Side-chain replacements in a minibinder against a DUF1508 domain-containing protein

Target, the DUF1508 domain-containing protein: MLPIEEGINMAGKFEIYKDKKGEFRFRLKASNGQIILASEGYKTKQSCNNGITSVMKNAGSEKSFVTKETKTGSRFNMISRNKQVIGTSQTYKSKASRNNGIASVGRNAPGAKIDDTTA

Starting binder: EDKTKTYMIWIYKDGSTLIQKTTKNADGTPTLTKDSSLTVEVAKDKLTATITDKNGNTLTVELDPDNDMVMVMVSIDPKDGTLTLNA

Predicted complex (target, then binder):
Amino acid sequence: MLPIEEGINMAGKFEIYKDKKGEFRFRLKASNGQIILASEGYKTKQSCNNGITSVMKNAGSEKSFVTKETKTGSRFNMISRNKQVIGTSQTYKSKASRNNGIASVGRNAPGAKIDDTTA
Amino acid sequence: EDKTKTYMIWIYKDGSTLIQKTTKNADGTPTLTKDSSLTVEVAKDKLTATITDKNGNTLTVELDPDNDMVMVMVSIDPKDGTLTLNA
Repeated sequence: MLPIEEGINMAGKFEIYKDKKGEFRFRLKASNGQIILASEGYKTKQSCNNGITSVMKNAGSEKSFVTKETKTGSRFNMISRNKQVIGTSQTYKSKASRNNGIASVGRNAPGAKIDDTTA
Repeated sequence: EDKTKTYMIWIYKDGSTLIQKTTKNADGTPTLTKDSSLTVEVAKDKLTATITDKNGNTLTVELDPDNDMVMVMVSIDPKDGTLTLNA
């Protein structure tokens, strides 16, 4: 019988932090600590939290992801319903790895906890 | 034993960068510390950036005008120093 993992220690999380310019950003970490989505800069914490909410609501929709192909690799942006970029992935070596990254956002974002390191 | 050095590199639209070396804790989670061993130069046209290590090895990555930054994970092969994206 295969063990069923509860996932409590495997849940993803959002981390809010300040960048060098003092703007708020979020990043989504998978349960292993890897950063799978990182946001644009926001002037206010409220806007940053709104971005997190948008990721949570839209992470299950293929329409929310725009793939990018370059000579050096493959990545994706996550976009809001009004087509604004709300986050970007790292650059992957392959399309397969990029697609796994998209799936990882879909698994890790809904219900993730928020760790506000600026509080 | 894996001696591969791995870095998280953030490259912003204004040309500024943040370079963090990653190390793996015993529990598998990463620790990030600021790094001074790599340099990143953003091309004047802002279409590419070149990452250079202290031995002169390079990796060039494309930027995205739709983003205010691009994030890359880069590994240095301990055998020959080759800089590659971390898949």

All structures and binding outcomes here are computed predictions, untested by experiment.

1. Does I19F+N67D+M71F hurt predicted binding? Binder Ile19 has no lasting contact, Asn67 hydrogen-bonds to target Asn77 and Thr88, and binder Met71 rests against target Ile35, Ala38, Ser89 and Gln90. Yes, it hurts badly, and the starting binder remains the parent sequence. No reliable complex emerges, so no single replacement can be blamed.

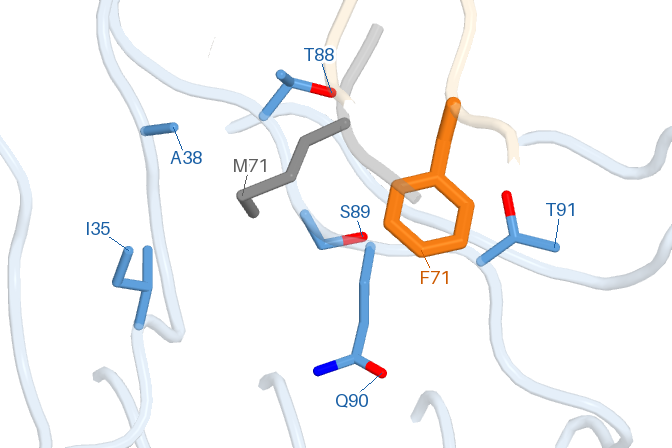
M71F beside target Ile35, Ala38, Ser89 and Gln90, with the old side chain gray, the new one orange and target residues blue. Dashes in these pictures mark polar contacts in a single prediction; the discussion ignores those that don't recur across predictions.

2. Does D66G+L85M+A87R improve predicted binding? Binder Asp66 forms a salt bridge with target Lys68, while binder Leu85 and Ala87 graze the region around target Lys93. No, binding is predicted to be far worse. The variant cannot be placed reliably. Losing the salt bridge may contribute, but the replacements cannot be separated.

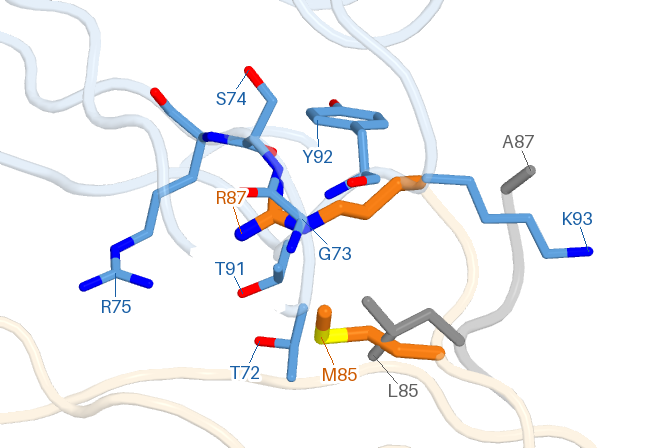
A87R and L85M, overlaid on the parent's pose, near target Thr72, Thr91, Tyr92 and Lys93.

3. Binder Trp10 lies against target Ile35 and Ala38, so how does W10E look for binding? Promising: predicted binding improves, and W10E enters the parent sequence. Glu10 hydrogen-bonds to target Tyr17 and forms a salt bridge with target Arg27, which binder Gln20 now also reaches. These matched polar contacts probably outweigh the lost packing.

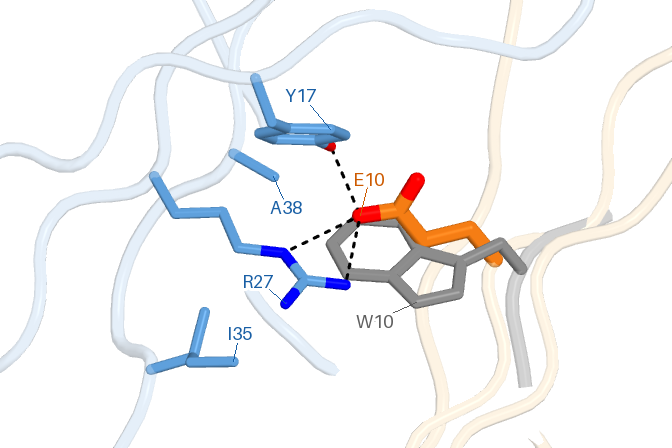
W10E with target Tyr17, Arg27, Ile35 and Ala38.

4. Binder Tyr12 leans on target Arg25. In the model, does Y12E tighten or loosen the complex? Neither, so Tyr12 stays. Glu12 forms salt bridges with target Lys21 and Arg25 but sits near target Asp19, whose like charge may cancel the benefit.

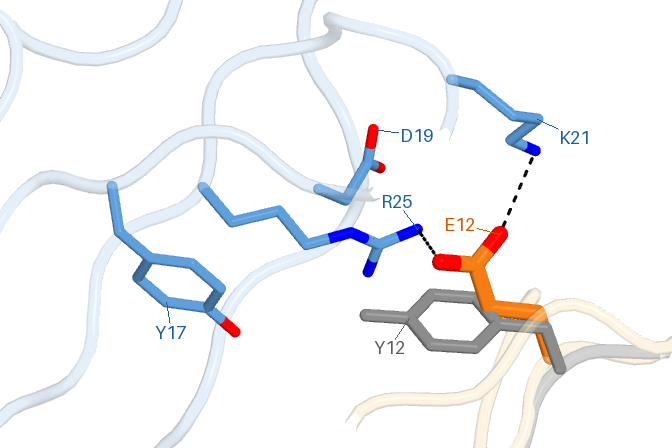
Y12E with target Tyr17, Asp19, Lys21 and Arg25.

5. Does E10T+E62P compromise binding relative to the parent sequence? Binder Glu10 engages target Tyr17 and Arg27, and binder Glu62 touches target Thr70 and hydrogen-bonds to the Lys71 backbone. Yes, the predicted loss is large, with no dependable docking. Threonine cannot form a salt bridge and proline can distort a strand, so either may be responsible.

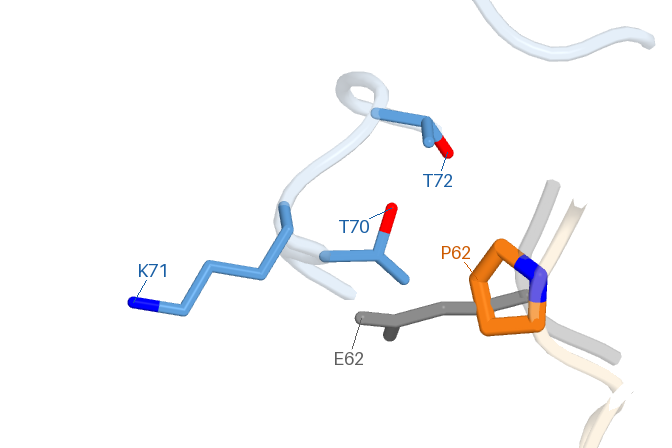
E62P beside target Thr70, Lys71 and Thr72.

6. Binder Met71 nestles among target Ile35, Ala38, Ser89 and Gln90. Does M71Q hurt predicted binding? Yes, severely. Gln71 keeps the packing against target Gln90 and a backbone pairing with Thr91, but loses Ile35, Ala38 and Ser89. This partly hydrophobic site probably suits methionine better than a polar amide of similar length.

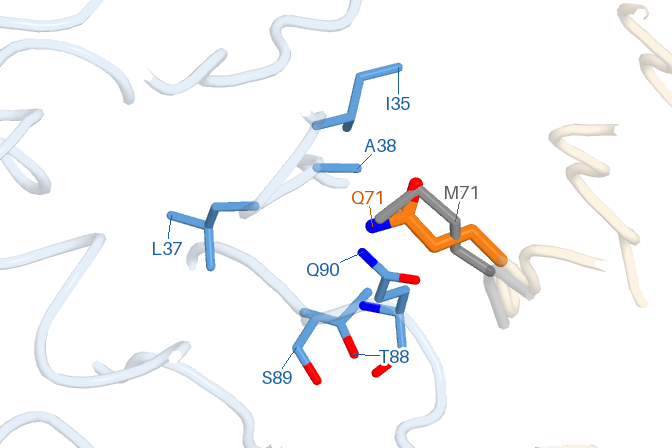
M71Q among target Ile35, Leu37, Ala38, Ser89 and Gln90.

7. Binder Gly28 only brushes target Asn32. Does G28L improve predicted binding? No, it makes it worse. Leu28 reaches target Lys29 and Gly33, but binder Pro30, Asp64 and Asn67 lose contacts. The added bulk may shift the binder, costing more elsewhere than it gains locally.

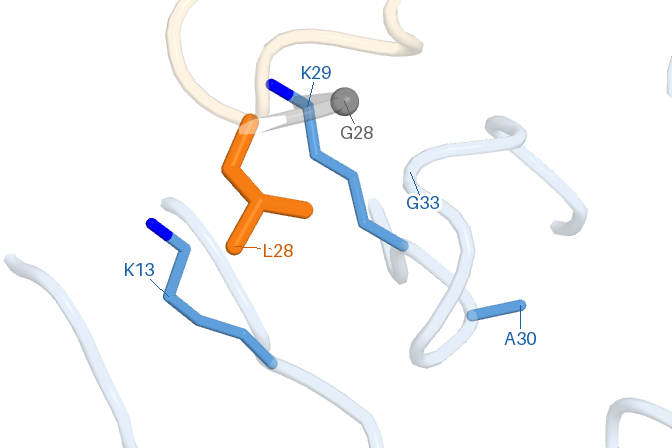
G28L near target Lys29 and Gly33, with the parent overlaid on the variant's pose.

8. How does P30Y+A87Q look for binding? Binder Pro30 touches target Gly33, while binder Ala87 sits against target Gln90 and Tyr92 and pairs backbones with Lys93. It looks promising: predicted binding improves, and both replacements are kept. Tyr30 pairs backbones with target Asn32 and rests on Asn32 and Gln34. Binder Gln87 adds hydrogen bonds to target Gln34 and, through backbone, Ser97. Either replacement could supply the gain.

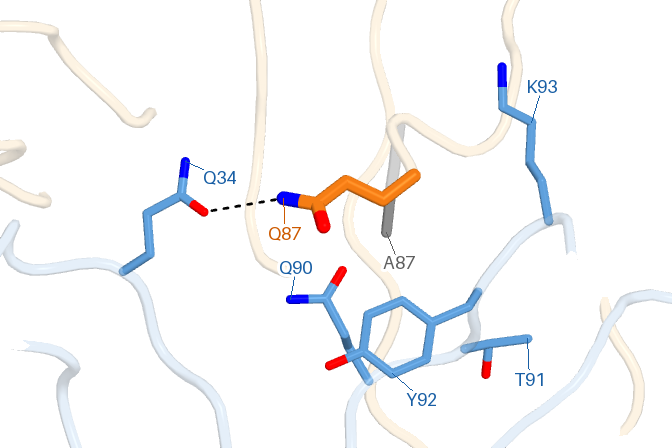
A87Q with target Gln34, Gln90, Tyr92 and Lys93.

9. Does T29S+D68R+Q87T tighten or loosen the modelled complex? Binder Thr29 touches target Asn32, binder Asp68 pairs with target Arg25, and binder Gln87 meets target Gln34, Tyr92, Lys93 and Ser97. The complex loosens greatly. Binder Ser29 and Thr87 make only glancing contact, while Arg68 bridges to target Glu23 but lies near positive Arg25. Repulsion and lost packing may both contribute.

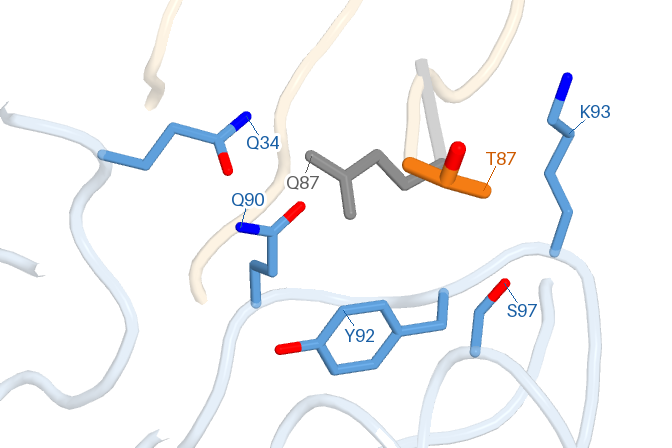
Q87T with target Gln34, Tyr92, Lys93 and Ser97.

10. With binder Gln87 making those same contacts, does Q87Y alone compromise predicted binding? Yes, heavily. Tyr87 keeps the contacts with target Gln34, Tyr92 and Lys93, losing just the hydrogen bond to Ser97. The contacts do not explain so large a drop.

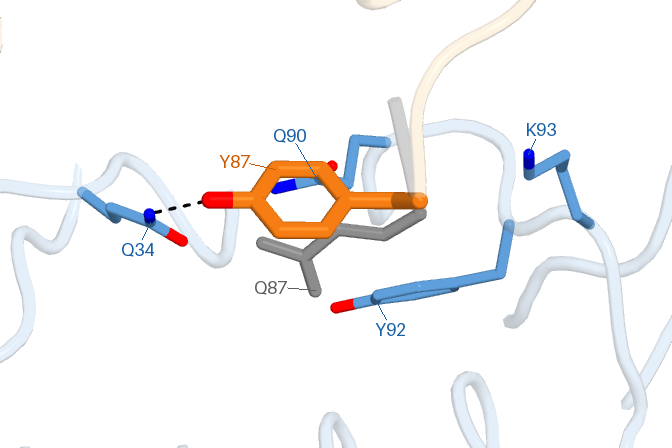
Q87Y with target Gln34, Gln90, Tyr92 and Lys93.

11. Binder Leu32 rests on target Ile35. Does L32Y hurt predicted binding? No, it helps, and it joins the parent sequence. Tyr32 still covers target Ile35, reaches Lys29 and hydrogen-bonds to the backbone of Gly33 and Ile35. Tyrosine probably suits this patch by combining a packing surface with a hydroxyl for exposed backbone.

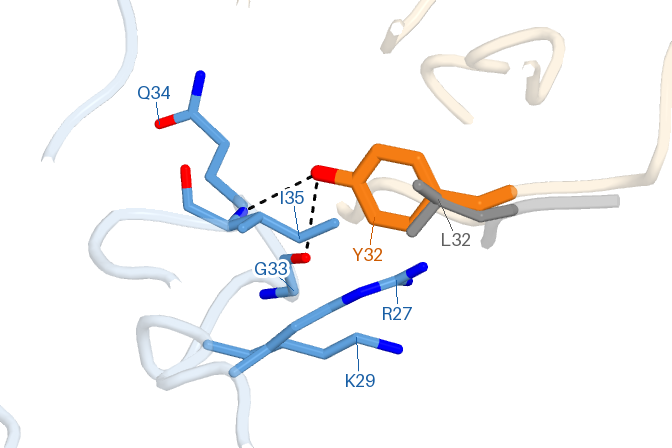
L32Y with target Lys29, Gly33 and Ile35.

12. Binder Leu18 skims target Tyr17 and Arg27. Does L18H improve predicted binding? No, it is roughly neutral, and Leu18 stays. His18 scarcely reaches target Arg27, and packing gained elsewhere may offset hydrogen bonds lost by binder Glu10 and Gln20.

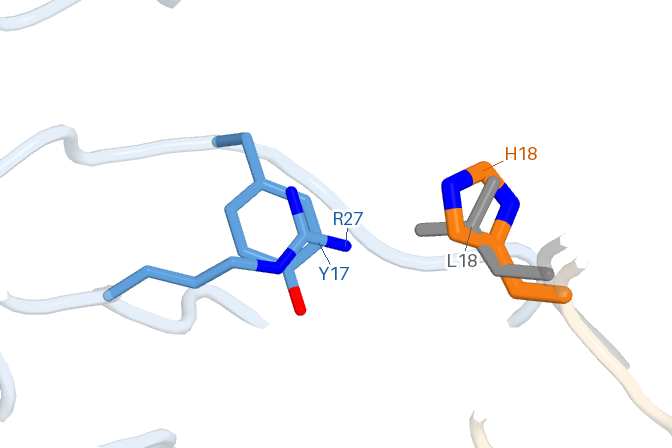
L18H near target Tyr17 and Arg27.

13. How does V70A+M73I+L85Y look for binding? Binder Val70 grazes target Thr91, binder Met73 touches target Gln90, and binder Leu85 lies against target Thr72, Thr91 and Lys93. Predicted binding improves, and all three are carried forward. Ala70 has no lasting contact, Ile73 still meets target Gln90, and binder Tyr85 lies against target Thr72 and Thr91, hydrogen-bonding to Thr72. That bond may help, though this step cannot assign credit.

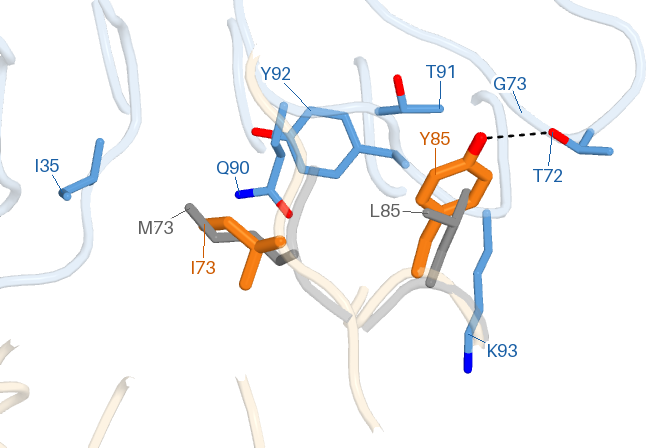
L85Y and M73I with target Thr72, Gln90, Thr91 and Lys93.

14. Binder Tyr85 now engages target Thr72 and Thr91. In the model, does Y85V tighten or loosen the complex? It loosens it. Val85 touches both, plus target Lys93, but lacks the hydrogen bond to Thr72, suggesting that tyrosine's reach and hydroxyl matter here.

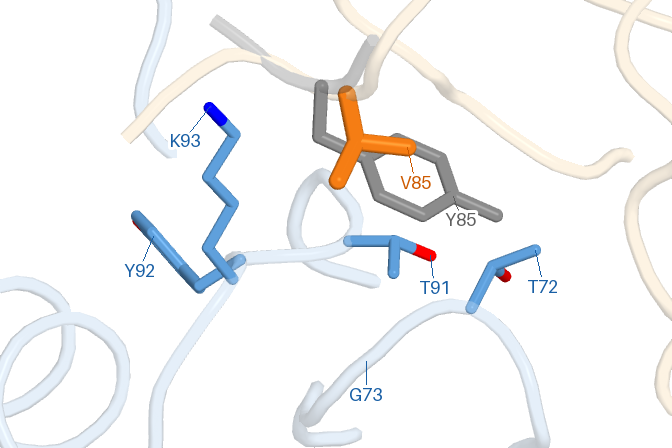
Y85V with target Thr72, Thr91 and Lys93.

15. Does Y12W+Y32V compromise predicted binding? Binder Tyr12 lies against target Asp19 and Arg25, and binder Tyr32 holds target Lys29, Gly33 and Ile35. Yes, by a wide margin. Trp12 keeps its packing and adds target Lys20, whereas binder Val32 has no stable contact. Losing Tyr32 seems the likelier cause, though neither replacement is tested alone.

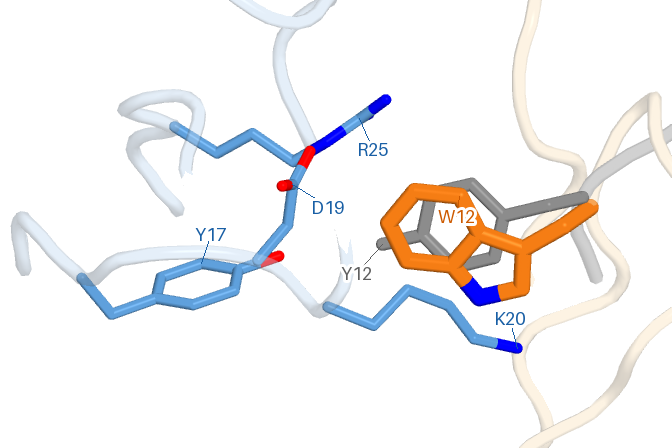
Y12W with target Asp19, Lys20 and Arg25.

16. Binder Asn86 hardly reaches target Lys93. Does N86D hurt predicted binding? No, it is essentially unchanged, and the parent sequence stands. Asp86 is equally peripheral, probably too loosely engaged for its charge to matter.

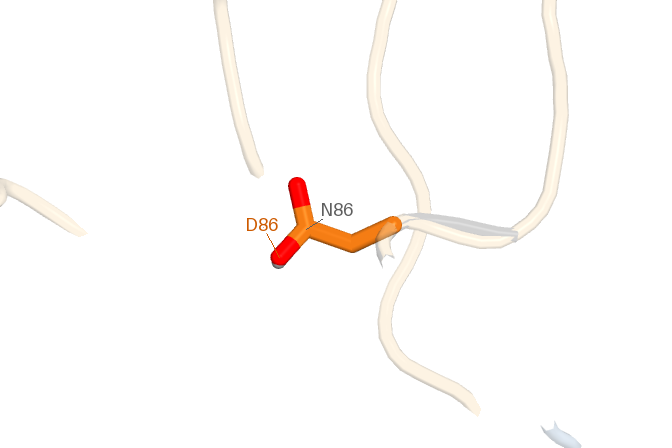
N86D, with no target residue close enough to draw.

The highest-ranked variant carries W10E+P30Y+L32Y+V70A+M73I+L85Y+A87Q. Its interface is confidently modelled, and it is predicted to bind far better than the starting binder.

Final binder: EDKTKTYMIEIYKDGSTLIQKTTKNADGTYTYTKDSSLTVEVAKDKLTATITDKNGNTLTVELDPDNDMAMVIVSIDPKDGTLTYNQ

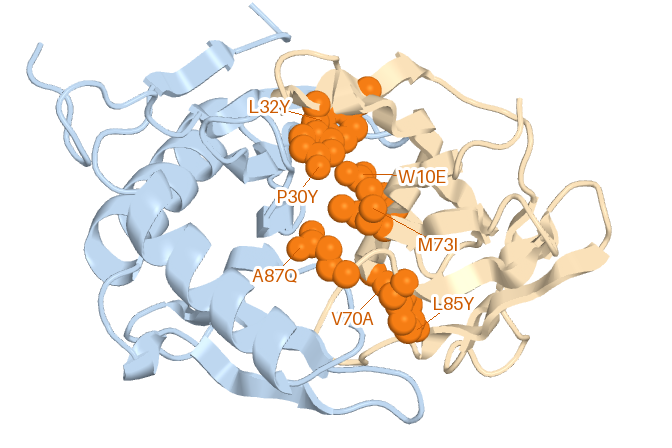
The final complex, with the target pale blue, the binder pale orange and side chains that differ from the start as orange spheres.

The predictions favor hydrophobic packing around target Ile35 and Ala38, supplied chiefly by methionine at binder position 71. They favor glutamate at binder position 10 for target Tyr17 and Arg27, and tyrosines that both pack and hydrogen-bond at binder positions 32 and 85, facing target Ile35 and Thr72 respectively. Binder Tyr30 and Gln87 are favored as a pair. The binder's acidic loop residues Asp64, Asp66 and Asp68 complement target Lys68, Arg75 and Arg25, though none is tested alone.

The predictions disfavor glutamine at binder position 71, leucine at 28, valine at 85 and tyrosine at 87, while the single replacements at 12, 18 and 86 change little. Above all, they argue against buying a new contact at the cost of several established ones.